A histidine stood out on one helix of the target, a YkgJ family cysteine cluster protein from Verrucomicrobiota. Both contacting helices of a 72-residue minibinder met there, while the binder's N-terminal loop stretched across the neighboring surface. Nothing here was measured: every structure and outcome came from computational prediction.

Target sequence: MVVECANPNGNYSNCKEFGPAGVGGKEIVGSGGLSDSMSGDGSRAEDLCLACGLCCNGVIFADVRLQPGDDAARLRALGLRVFASRAATGAPGFKQPCAALAGCSCRVYAERPGYCREFECLLLQRVKAGRLERRAALAIIGVARERVERVRRLLRELGDGDETLALSARFRRTAARLEKVGLDEVKADLFGELTLAVHDLNLAVKEAFYP

Starting binder: MDYDFLDPDYYLFRFMIRRFVRAQRGEEEPVDLDAFRRYKRRYREYFAENGEPSEYVQAFLDAEDDDLFLFL

A model of the two together, with the target as the first chain:
Amino acid sequence: MVVECANPNGNYSNCKEFGPAGVGGKEIVGSGGLSDSMSGDGSRAEDLCLACGLCCNGVIFADVRLQPGDDAARLRALGLRVFASRAATGAPGFKQPCAALAGCSCRVYAERPGYCREFECLLLQRVKAGRLERRAALAIIGVARERVERVRRLLRELGDGDETLALSARFRRTAARLEKVGLDEVKADLFGELTLAVHDLNLAVKEAFYP
Amino acid sequence: MDYDFLDPDYYLFRFMIRRFVRAQRGEEEPVDLDAFRRYKRRYREYFAENGEPSEYVQAFLDAEDDDLFLFL
């Protein structure tokens, strides 16, 4: 029996150790997803999230807003970086990268906020609808993740080491710093590479993940 | 709840165009023109194979150096 690990009821696992429990012996295995009960394909579309993590790691979202019924105090006690809204009409939220993310696994899966339980990116929707094969979806995820890593490397080369911030916040802080101190030839070349790496990432993400 | 977007074209404007024009006006130190032109060339090469630039970026790529102040 394979434990189901995808949204809304799956577990996420470390992306380097992906796979449902009970898949053949030496395979890399994440926290277990279950296949269906007695028949059919043992892989579920939601298991893609075990290899992805992009909606939790500060790439697709900078923060997530709480919905009615979410318990902010409980979520804070579980370690999420909950903040109050600055606007009188705004909802509280929590910062990304999500503090509960471990690899591609959610440490608080059973108590996820409402948005996390209901959210499905376009990639997942297309796989569930049969309009995109699972293997193609995994390849798209792989490309997007590689492009995220390239952006992260370039940010570090430009002097931004704060990986507790969403990717967009890291970029904006780096840009603001370089505007203030100026660009020599080396930094100008690296910043140019960074902006093109962001264009490349946007191509991988907007078409496949954004509605 | 909105997807997070990062628009590098805004920063192309701020760092390359704005900086270049201010340097030409004597408001900042001179800009390395070769670095600036390398950016334009790399952007052209990228968008030749990878989608279309926005109308704004295309106009920037097509503009002469002396006309860049029009983007401020």

Round 1 introduced Y3V and Y11L, and predicted binding fell sharply. In the starting design, the binder's loop residue Y3 lay against target I60, F119, Y210 and P211, while Y11 on helix 1 met target F171, A175 and F191. The variant could not be placed reliably. Smaller side chains may have left these hydrophobic patches poorly covered, though neither substitution was tested alone.

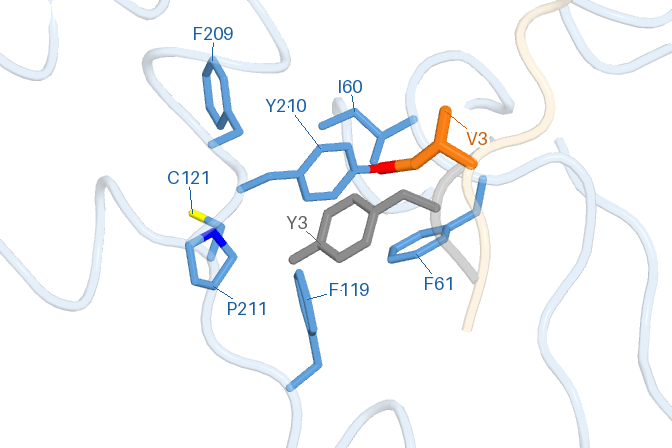
Y3V beside target I60, F119, Y210 and P211, with the old side chain in gray, the new one in orange and target residues in blue. Only one of the repeated predictions is pictured each time, with dashes for its possible hydrogen bonds; the text follows the consensus of the predictions, so the two can differ.

In round 2, the L12M and Y39N mutant looked like an improvement in the model. On helix 1, L12 had made no consistent contact, whereas M12 just reached target F191, G192 and T195. On helix 2, N39 kept the tyrosine's hydrogen bond to the backbone of target A188 but gave up its other contacts, and binder R42 gained a salt bridge to target D189. Methionine's flexible reach or the new charge pair may have helped. Both substitutions entered the running best.

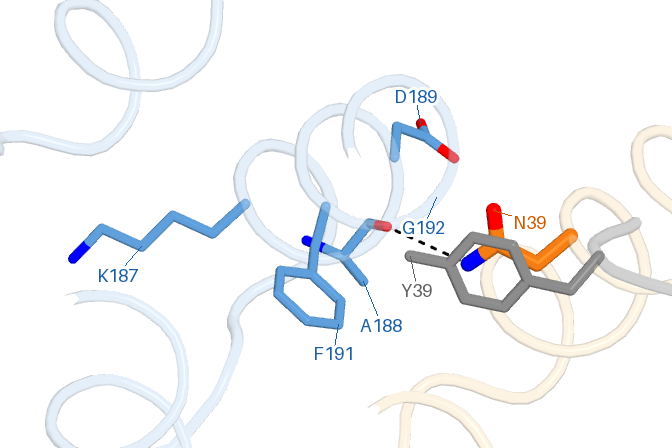
Y39N near target A188, D189 and G192.

The binder bearing F5W, in round 3, was predicted to engage the target about as tightly as the running best. Both rings at this loop position rested on target K206, although tryptophan lost a backbone hydrogen bond to target R172. The larger ring apparently added little, and F5 stayed.

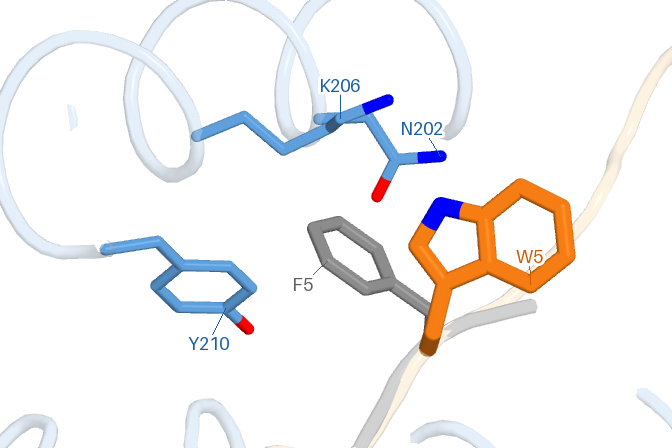
F5W beside target N202, K206 and Y210.

Carrying Y3K, D4M and N39H, the round 4 binder was expected to be far weaker than the running best. Binder D4 had tied the loop down through backbone hydrogen bonds with target I60 and Y210, plus a hydrogen bond to S168. Methionine lacks aspartate's polar tip, lysine put a charge where Y3 had covered a hydrophobic patch, and histidine replaced the asparagine bonded to target A188. With no dependable pose, these possible causes remained tangled.

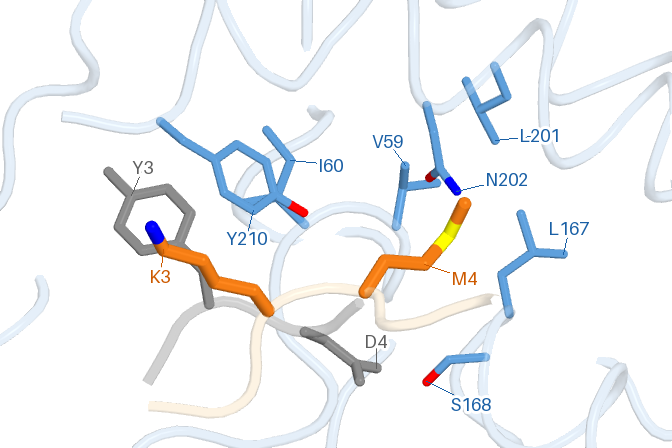
D4M and Y3K near target I60, S168 and Y210.

Modeling in round 5 suggested that, upon D2L, Y46K and E49L, the binder lost much of its affinity. No convincing complex emerged. Binder D2 had only grazed target F61, and E49 had no regular partner. Y46 on helix 2, however, had nestled against target L196, H199 and D200 and hydrogen-bonded to D200. That made Y46K the likeliest culprit: lysine could complement the acid but offers no flat ring.

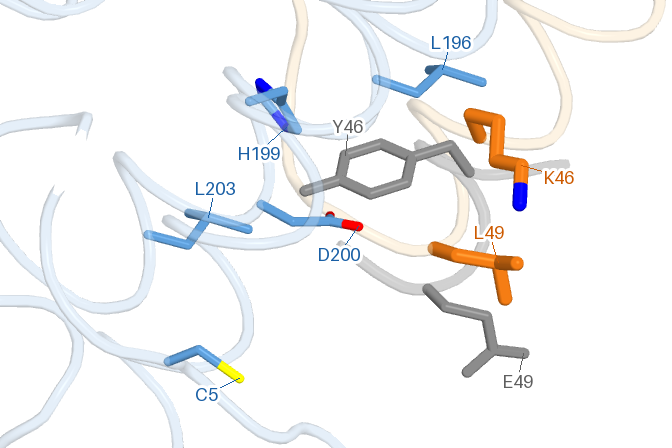
Y46K and E49L with target L196, H199, D200 and L203.

Round 6 set the D4N and F15H variant against the running best, and its computed binding was far weaker. Asparagine removed the charge from D4, the partner of target S168. Histidine brought polarity to helix 1 where F15 had met target A175, E179, L183 and F191. Either could have mattered, and the predicted pose was too uncertain to say.

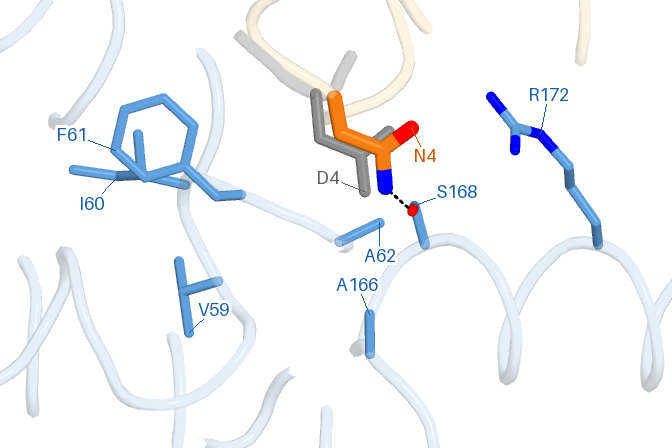
D4N among target I60, F61, S168 and R172.

Predicted binding after M1I and Y46K, in round 7, was greatly reduced, with no trustworthy placement. Binder M1 had merely brushed target Y115, so suspicion again fell on losing the Y46 ring and its hydrogen bonds to target D200, although Y46K still had not been isolated.

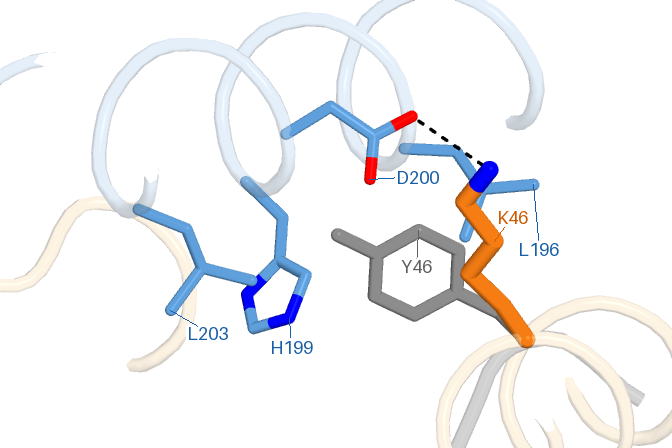
Y46K facing target L196, H199, D200 and L203.

Round 8's mutant, with Y3F, D4N and Y43L, looked like a big step backward in the prediction. Binder Y3 lost only its hydroxyl and D4 its charge, while leucine on helix 2 could not reproduce Y43's hydrogen bond to target T195. The binder found no reliable position. Polar details may have mattered, but the three effects could not be separated.

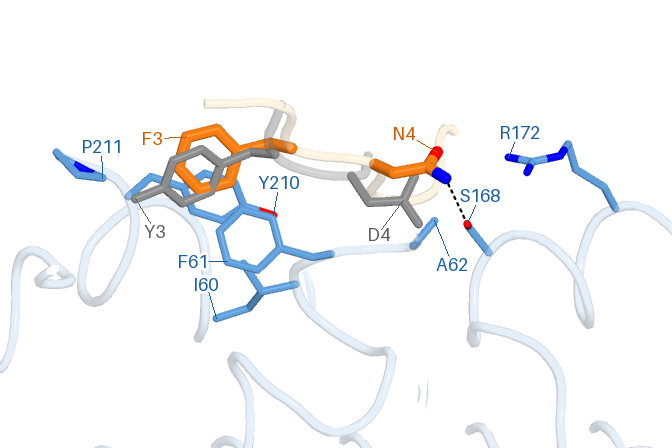
D4N and Y3F near target I60, S168, Y210 and P211.

In round 9, the binder bearing F5E, L6N and R18S was modeled as engaging the target far less tightly than the running best. Binder F5 had contacted target R172 and K206, L6 had sat against S168 and F171, and R18 had skimmed E179. None of the replacements held a contact, the binder shifted, and its Y3 left target I60, F61 and F119. Making the loop more polar plausibly loosened its grip.

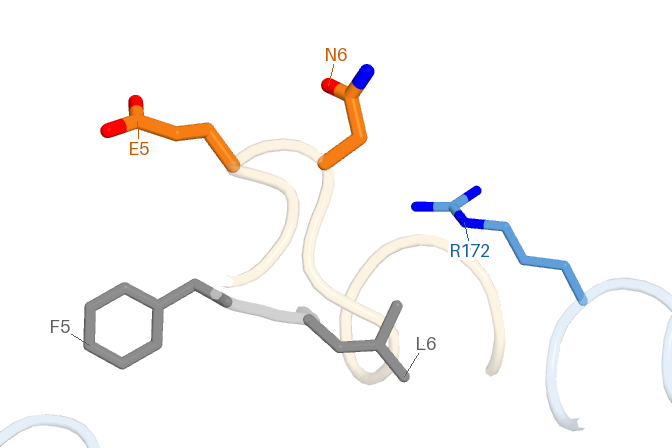
L6N and F5E with target R172, the earlier binder superimposed on the variant.

Carrying V31G, the round 10 binder was predicted to be stronger than the running best, and replaced it. V31, in the loop before helix 2, had no lasting contact, and glycine came only lightly against target E185. Around that glutamate, binder R38 gained packing and D32 moved its like charge away, but D34 moved close instead. A more flexible loop may have helped, though the contacts gave no clear explanation.

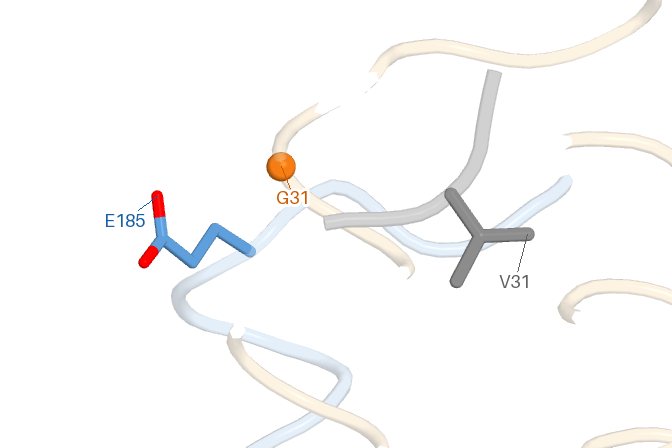
V31G near target E185, the earlier binder superimposed on the variant.

Round 11 brought M1Y, R42G and F47L, and modeling suggested a large loss of affinity. The original residues had leaned on target Y115, L196 and H199, respectively. Glycine removed a side chain and may have destabilized helix 2, while leucine took an aromatic partner from the target histidine. The variant had no credible pose to narrow down the cause.

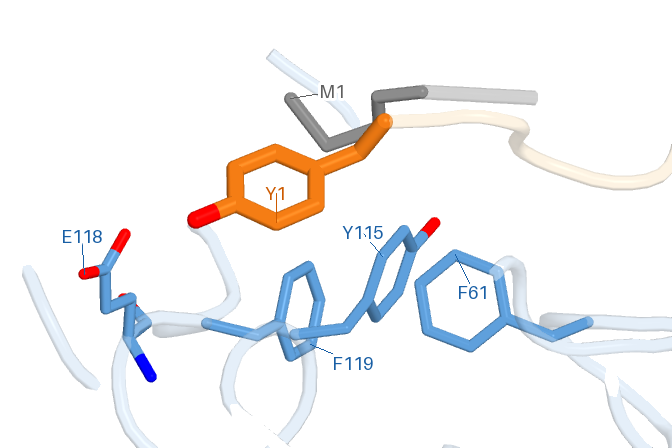
M1Y beside target F61, Y115 and F119.

Round 12 compared the N39F, R42I and Y43T variant with the running best: the variant was predicted to bind far more weakly. These helix 2 substitutions replaced the side chains that hydrogen-bonded to target A188 and T195, and shortened those lying on L196. Isoleucine and threonine are also beta-branched, which tends to suit helices less well. Any of this might explain why no clear binding mode appeared.

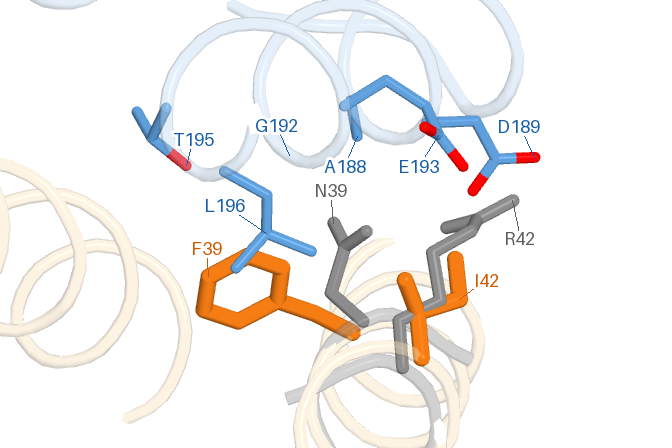
N39F and R42I near target A188, D189 and L196.

Predicted binding after round 13's F15L, R19L and E29A improved greatly. On helix 1, L15 kept the contacts with target E179, L183 and F191 and exchanged A175 for L178. L19 settled on target L183, where arginine had touched G182, while loop position 29 stayed out of contact. Binder M12 also packed against target G192 and T195, and D34 moved away from target E185. The leucines probably suited this hydrophobic patch, but the credit belonged to the trio, all carried into the running best.

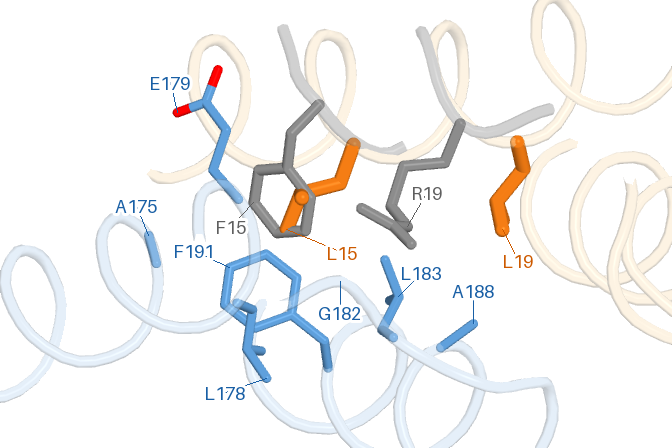
F15L and R19L with target L178, E179, L183 and F191.

In round 14, the L6N mutant looked like a major setback in the model. Binder L6 had tucked against target S168, F171 and V198, with a backbone hydrogen bond to N202. Asparagine held none of these, the pose moved, and binder M1 lost target F61, V64 and Y115. Here a lone substitution was responsible, suggesting that this pocket preferred a hydrophobic side chain to an amide of similar size.

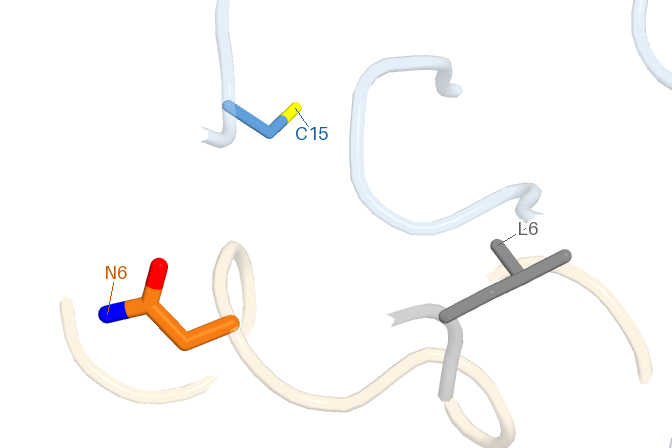
L6N with target C15, the earlier binder superimposed on the variant.

The round 15 binder, bearing R18N, was predicted to hold the target about as tightly as the running best. Arginine on helix 1 had formed a salt bridge with target E179, which asparagine scarcely reached. That bridge seemed dispensable, perhaps because binder R14 also paired with E179. The running best kept R18.

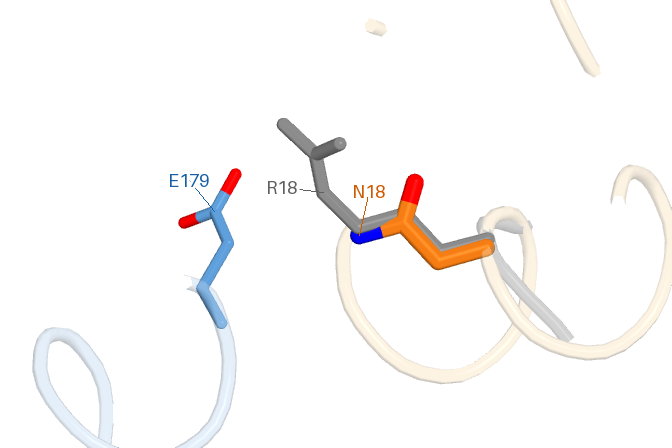
R18N beside target E179.

With L6N and R18N together in round 16, the binder was expected to be weaker than the running best. This time N6 stayed against target S168 and F171 and hydrogen-bonded to R172, but it lacked leucine's contact with V198. Binder N18 again only grazed target E179, and Y3 lost target F61, F119 and P211. Even when seated, asparagine seemed a poorer fit, though why the penalty was milder than for L6N alone was unclear.

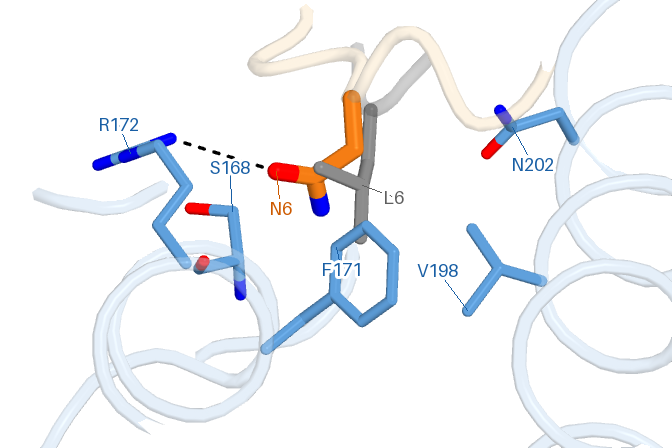
L6N among target S168, F171, R172, V198 and N202.

Modeling in round 17 suggested that, upon F5E, L6N and D9Q, affinity dropped steeply. Binder E5 and N6 made no stable contacts, and Q9 on helix 1 rested against target H199 without D9's hydrogen bond. The binder shifted and its M1 came away, much as with L6N alone, so that substitution may have been enough.

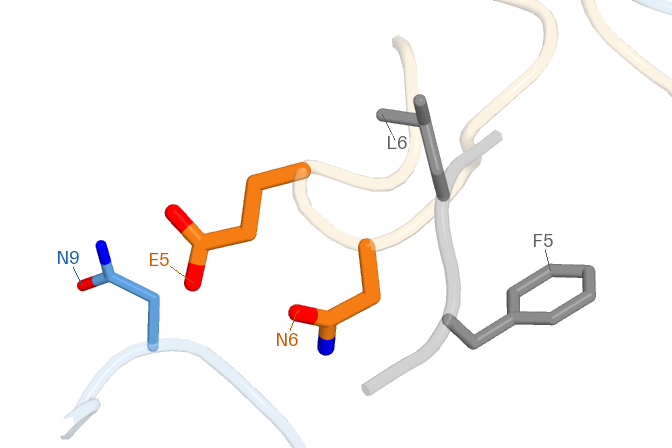
L6N and F5E with target N9, the earlier binder superimposed on the variant.

The best design overall came from round 13. It carried L12M, F15L, R19L, E29A, V31G and Y39N, and its predicted binding was far better than the start's.

Final binder: MDYDFLDPDYYMFRLMIRLFVRAQRGEEAPGDLDAFRRNKRRYREYFAENGEPSEYVQAFLDAEDDDLFLFL

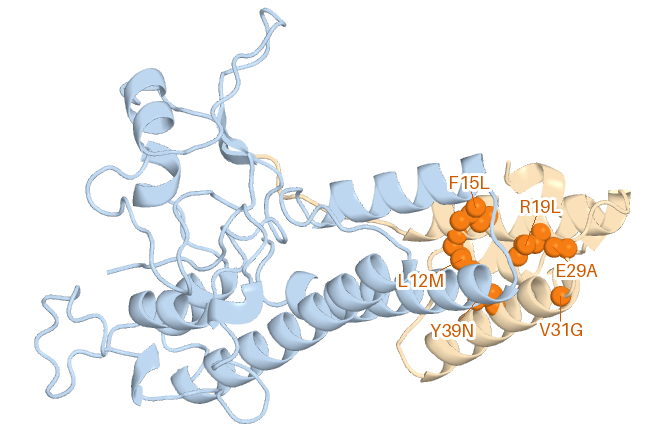
The final complex, with the target in pale blue, the binder in pale orange and side chains that differ from the start as orange spheres.

The predictions favored a binder with a well-seated N-terminal loop, most clearly through hydrophobic L6 against target F171 and V198. Combined substitutions also argued for keeping aromatic Y3 near target I60 and Y210, and D4 bonded to target S168. On helix 1, they favored Y11 against target F171, with nonpolar M12, L15 and L19 along the target's L183 and F191 patch. On helix 2, they favored keeping aromatic Y43, Y46 and F47 around target L196, H199 and D200, with small, polar N39 by target A188 and glycine at binder position 31 just before the helix. Binder position 5 tolerated a larger ring, and position 18 could spare its salt bridge. The changes to avoid were polarity at position 6 and, less certainly, replacing D4 or stripping the rings from positions 3, 11, 43, 46 and 47.